Researcher: The target is a bacterial DUF4387 domain-containing protein, or possibly one domain of it. What is its site like?

Modeller: It spans several strands and the helices and loops beside them. Every structure and outcome here is computed, and none is measured.

Researcher: The target sequence is: MAKIRDICPHIRSKQAGPFWITIDLWFDGPQAFETYHASPALSPDLFARLFGTDPALVKRIPAPDLNVLKISYPRATSQGGMVERDMHSGQQYVRLLDVELD

The starting design, a 94-residue minibinder, is: QREEMKKEFERAFKDFVDDIKKNITLEDIKKVFYKFIKLHRELKKKFGKNEEDRRFLDYIFDYFFDKLQKVIIDLIKRSGNKGFSEQLILFFEF

Is predicted binding diminished in the I37F+F91W variant?

Modeller: No, it is enhanced, and this becomes the running best. In the binder's second helix, Phe37 touches target His10 and Trp26, as isoleucine did. In its fourth, Trp91 keeps the old contacts with target Asp24, Trp26, Ala63, Leu66, Val68 and Lys70, reaches Ile61, and adds a backbone hydrogen bond to Lys70. Larger aromatics may fill this surface better, though neither mutation can be credited alone.

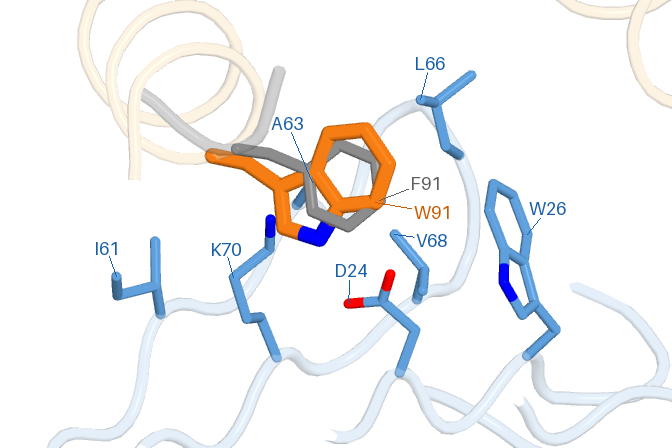
F91W, with the old side chain gray, the new one orange, and target residues including Asp24, Trp26 and Lys70 blue. These views use one predicted model apiece and draw its polar contacts as dashes; some don't hold up in repeat predictions, and the text doesn't count them.

Researcher: True or false: relative to the running best, L88G+F94V would favor binding.

Modeller: False; it is predicted to disfavor binding strongly, so the running best stands. Binder Leu88 rests against target Leu66, a contact glycine loses, and glycine also tends to destabilize helices. At the binder's tail, Val94 keeps target Ile61 and Lys70 but gives up Lys59 and Ser72.

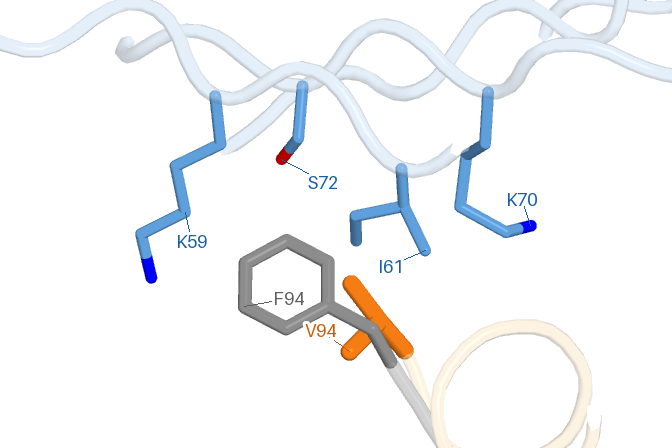
F94V beside target Lys59, Ile61, Lys70 and Ser72.

Researcher: Is L90M+F92Y an improvement over the running best?

Modeller: No, it's a predicted step backward and is dropped. In the binder's fourth helix, Leu90 meets target Ile61 and Phe92 meets target Leu66. Met90 only grazes its partner, and Tyr92 has no lasting contact. Weaker hydrophobic packing is a plausible cause.

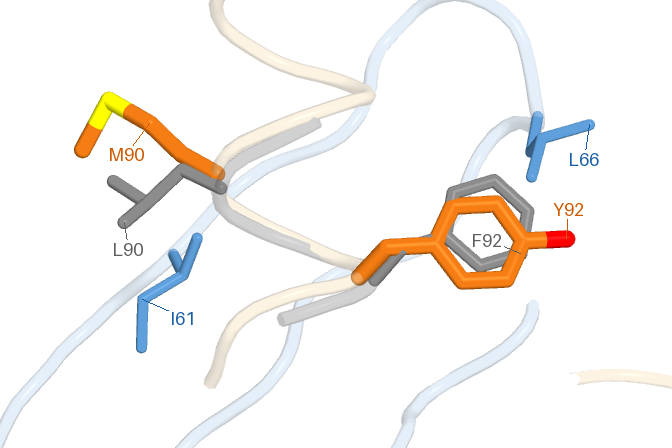
L90M and F92Y with target Ile61 and Leu66.

Researcher: Does D62N+F94V make the binder bind better?

Modeller: Yes, predicted binding goes up, and both mutations are kept. In the binder's third helix, Asp62 forms a salt bridge with target Arg12; Asn62 instead hydrogen-bonds to Arg12 and the backbone of Ser13. Binder Asp58 also gains hydrogen bonds to target Gln91 and Tyr93. Val94 sheds the same contacts as before, so it can be tolerated, which suggests L88G drove the earlier loss.

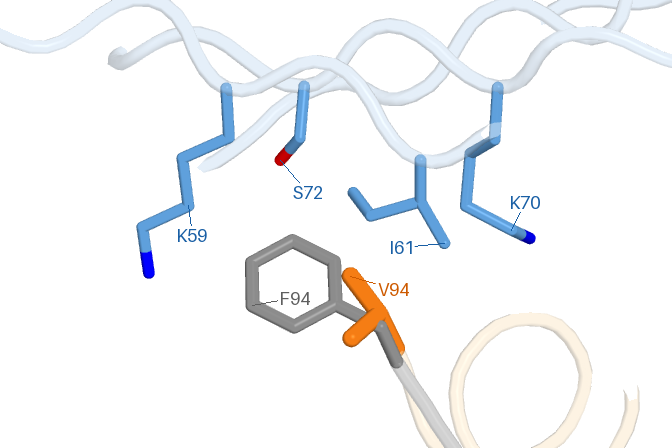
F94V with target Lys59, Ile61, Lys70 and Ser72.

Researcher: What is the expected outcome of F37L+L88K?

Modeller: Probably much diminished binding, so neither is kept. Binder Leu37 still touches target His10 and Trp26, even adding a backbone hydrogen bond to His10. Binder Lys88 leaves target Leu66 for a salt bridge with Asp65. The new polar contacts apparently cannot make up for a lost ring and a lost hydrophobic contact.

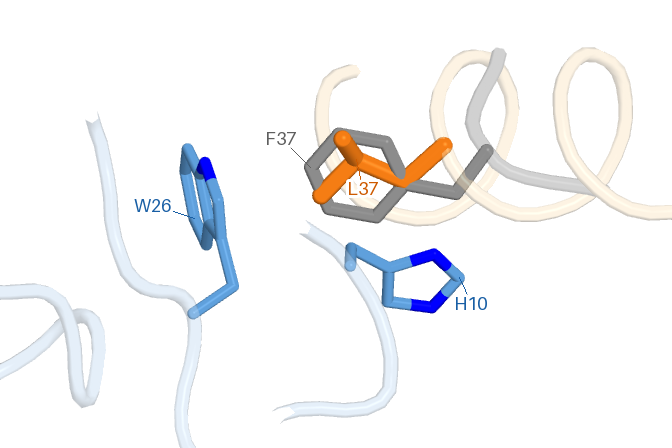
F37L against target His10 and Trp26.

Researcher: Is predicted binding diminished with R55E+Q69E?

Modeller: No, it is enhanced, giving a new running best. Both sit in the binder's third helix. Arg55 hydrogen-bonds to the backbone of target Arg85 but brings like charges together; Glu55 lies against target Gln91 instead. Gln69 hydrogen-bonds to target Arg12, whereas Glu69 forms salt bridges with Arg12 and Lys14, despite nearby Asp24. Better charge matching probably helps, at either position or both.

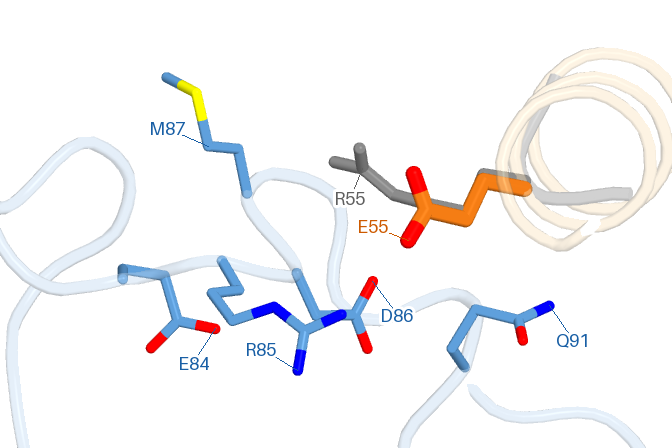
R55E near target Arg85, Asp86 and Gln91.

Researcher: True or false: D58N+L90N would favor binding.

Modeller: False; it is expected to disfavor binding and is set aside. Binder Asp58 touches target Gly90 and Tyr93 and hydrogen-bonds to Gln91 and Tyr93. Asn58 manages only a hydrogen bond to the Gly90 backbone. Polar Asn90 on the binder also nearly loses leucine's contact with target Ile61, so either change could be responsible.

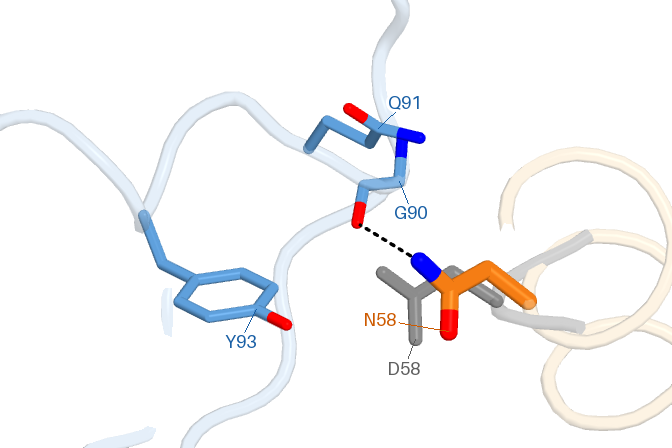
D58N with target Gly90, Gln91 and Tyr93.

Researcher: Is K38Y+D58N an improvement?

Modeller: No, it's a predicted step backward, and the running best stays. Binder position 38 has no persistent target contact as lysine or tyrosine. Asn58 gives up aspartate's hydrogen bonds and just brushes target Tyr93, making it the likelier cause, though the binder's second helix also loses contacts with target Leu66.

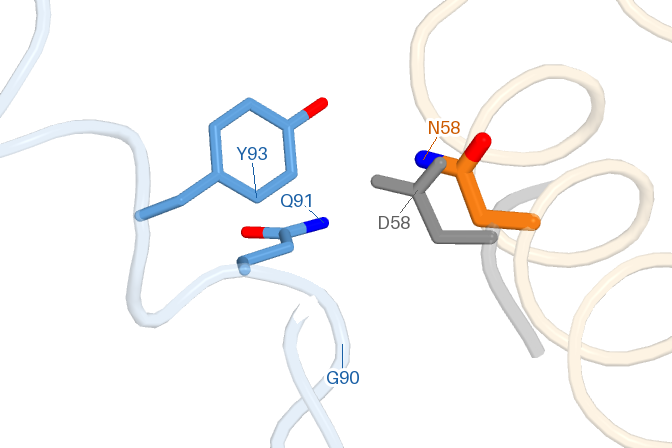
D58N near target Gly90, Gln91 and Tyr93.

Researcher: Does D58I+E69W make it bind better?

Modeller: No, it is predicted to bind far worse and is discarded. Binder Ile58 cannot make aspartate's hydrogen bonds and loses touch with the target. Binder Trp69 replaces the salt bridges with glancing contacts to target Arg12, Asp24 and Lys70. Hydrophobic bulk seems a poor substitute for acids facing these polar residues.

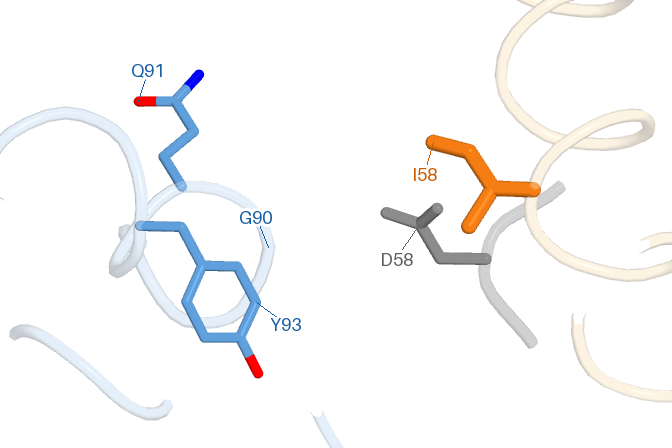
D58I with target Gly90, Gln91 and Tyr93.

Researcher: What do you expect from H40K+D58N?

Modeller: Probably diminished binding, so nothing carries forward. Binder His40, in the second helix, leans on target His10, and lysine loses that contact. Asn58 again hardly reaches target Tyr93. D58N never appears alone, but its repeated losses suggest that the carboxylate, which accepts hydrogen bonds at both oxygens, suits this spot better than an amide.

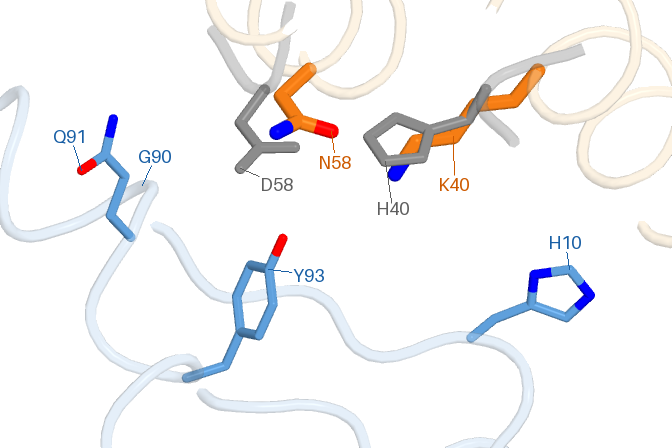
D58N and H40K with target His10, Gly90, Gln91 and Tyr93.

Researcher: Is predicted binding diminished with F33L+F61W?

Modeller: Yes, greatly, and the running best is unchanged. Binder Leu33 retains phenylalanine's contacts with target Trp26 and Leu66. Binder Trp61 keeps target Arg12 but loses His10, as does binder His40. The contact changes look modest for so large a drop; a poorer fit around His10 may be part of it.

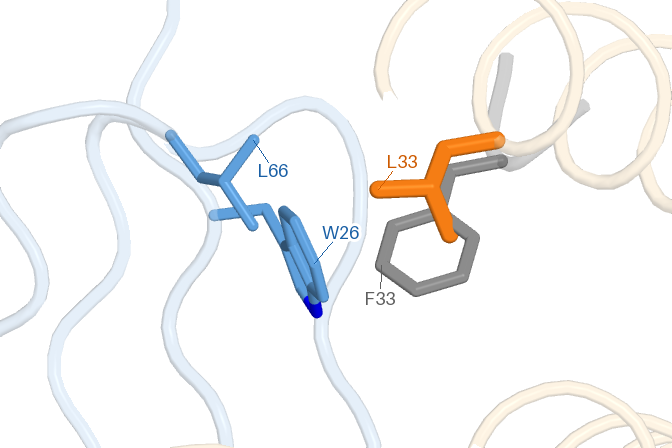
F33L against target Trp26 and Leu66.

Researcher: True or false: E51W+N62Q would favor binding.

Modeller: False; it is predicted to disfavor binding sharply and is dropped. Binder Glu51 has no regular partner, and tryptophan merely skims target Arg85. Binder Gln62 touches target Lys14 but forfeits asparagine's hydrogen bonds to Arg12 and Ser13. Its extra methylene may push the amide out of position.

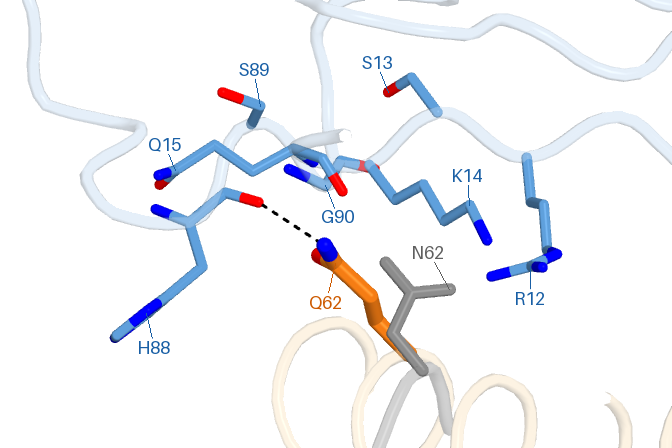
N62Q near target Arg12, Ser13 and Lys14.

Researcher: Is Y59Q+F65Q an improvement?

Modeller: No, the prediction is a step backward, so the running best holds. In the binder's third helix, Gln59 touches target His88 as tyrosine did. Binder Phe65 lies against target Arg12 and Trp26; glutamine hydrogen-bonds to Arg12 but leaves Trp26. Contacts with target Leu66 also thin out along the binder's second helix. The lost aromatic packing may outweigh the new bond.

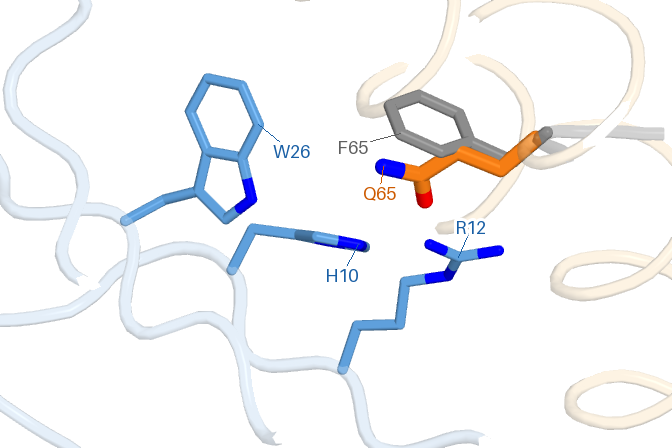
F65Q with target His10, Arg12 and Trp26.

Researcher: Does L26A+R54H make it bind better?

Modeller: No, modelled binding is worse, and neither is retained. Binder Leu26, in the second helix, covers target Asp65 and Leu66, which alanine scarcely reaches. Binder Arg54 has only a faint contact with target Gln91, and histidine has no consistent one. The shortened leucine seems the likelier cost.

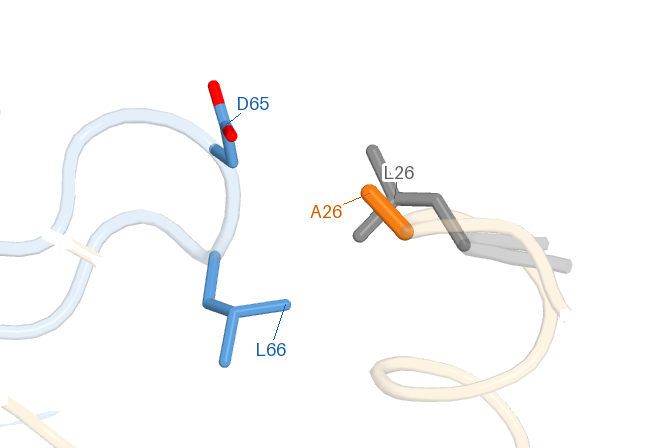
L26A beside target Asp65 and Leu66.

Researcher: What is the expected outcome of D58Y+E69Y?

Modeller: Probably much diminished binding, so the pair is set aside. Binder Tyr58 still touches target Gly90 and Tyr93, but trades aspartate's hydrogen bonds for one to the Ser13 backbone. Binder Tyr69 loses the salt bridges and only grazes target Lys70. Again, bulk seems unable to replace these acids.

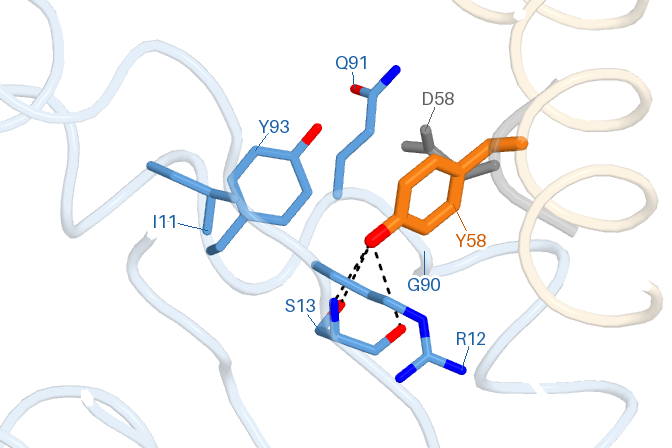
D58Y with target Ser13, Gly90, Gln91 and Tyr93.

Researcher: Is predicted binding diminished with F61S+W91K?

Modeller: Yes, severely, and the running best stays. Binder Ser61 loses phenylalanine's contacts with target His10 and Arg12. Binder Lys91 still touches target Trp26, Ala63 and Val68 and forms a salt bridge with Asp24, but sits near the positive Arg12 and Lys70. Repulsion and the removal of both rings could each contribute.

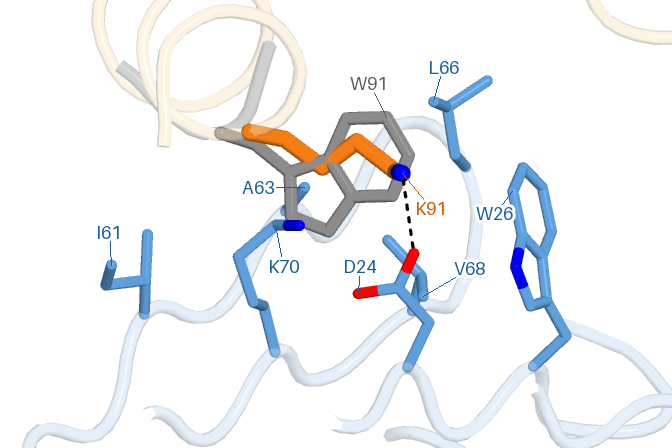
W91K among target Asp24, Trp26, Ala63, Val68 and Lys70.

Researcher: Which design is best overall?

Modeller: The one carrying I37F+R55E+D62N+Q69E+F91W+F94V. It is predicted to bind far better than the start, with a confidently modelled interface.

Its sequence is: QREEMKKEFERAFKDFVDDIKKNITLEDIKKVFYKFFKLHRELKKKFGKNEEDREFLDYIFNYFFDKLEKVIIDLIKRSGNKGFSEQLILWFEV

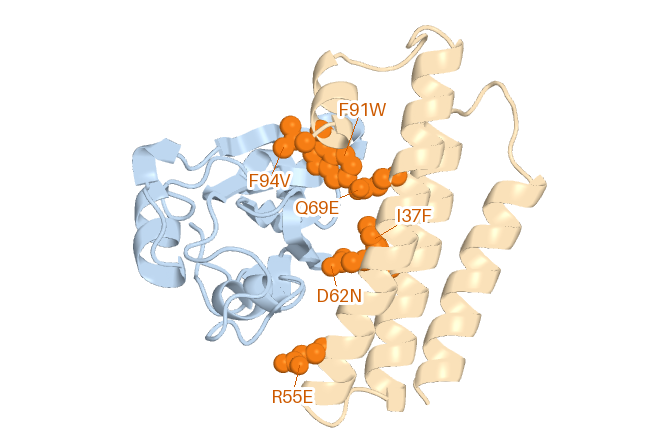
The final complex, with the target pale blue, the binder pale orange, and side chains that differ from the start as orange spheres.

Researcher: What does this target want from a binder?

Modeller: The predictions favor a hydrophobic center with well-matched polar contacts beside it, though paired mutations leave each position's share uncertain. Binder Phe33, Phe37, Phe61, Phe65 and Trp91 supply rings over target His10, Arg12 and Trp26, with His40 also meeting His10. Binder Leu26 and Leu88 cover target Leu66, and binder Leu90 covers target Ile61. Valine suffices at binder position 94.

On the polar side, they favor binder Asp58 toward target Gln91 and Tyr93, the short amide of Asn62 toward target Arg12 and Ser13, and Glu69 toward target Arg12 and Lys14. At binder position 55, glutamate appears preferable to an arginine close to target Arg85.

They argue against shrinking the central hydrophobic side chains or making them polar, even for a new salt bridge. They also disfavor replacing the binder's acids at 58 and 69 with bulky residues, and placing positive charge near target Arg12 and Lys70.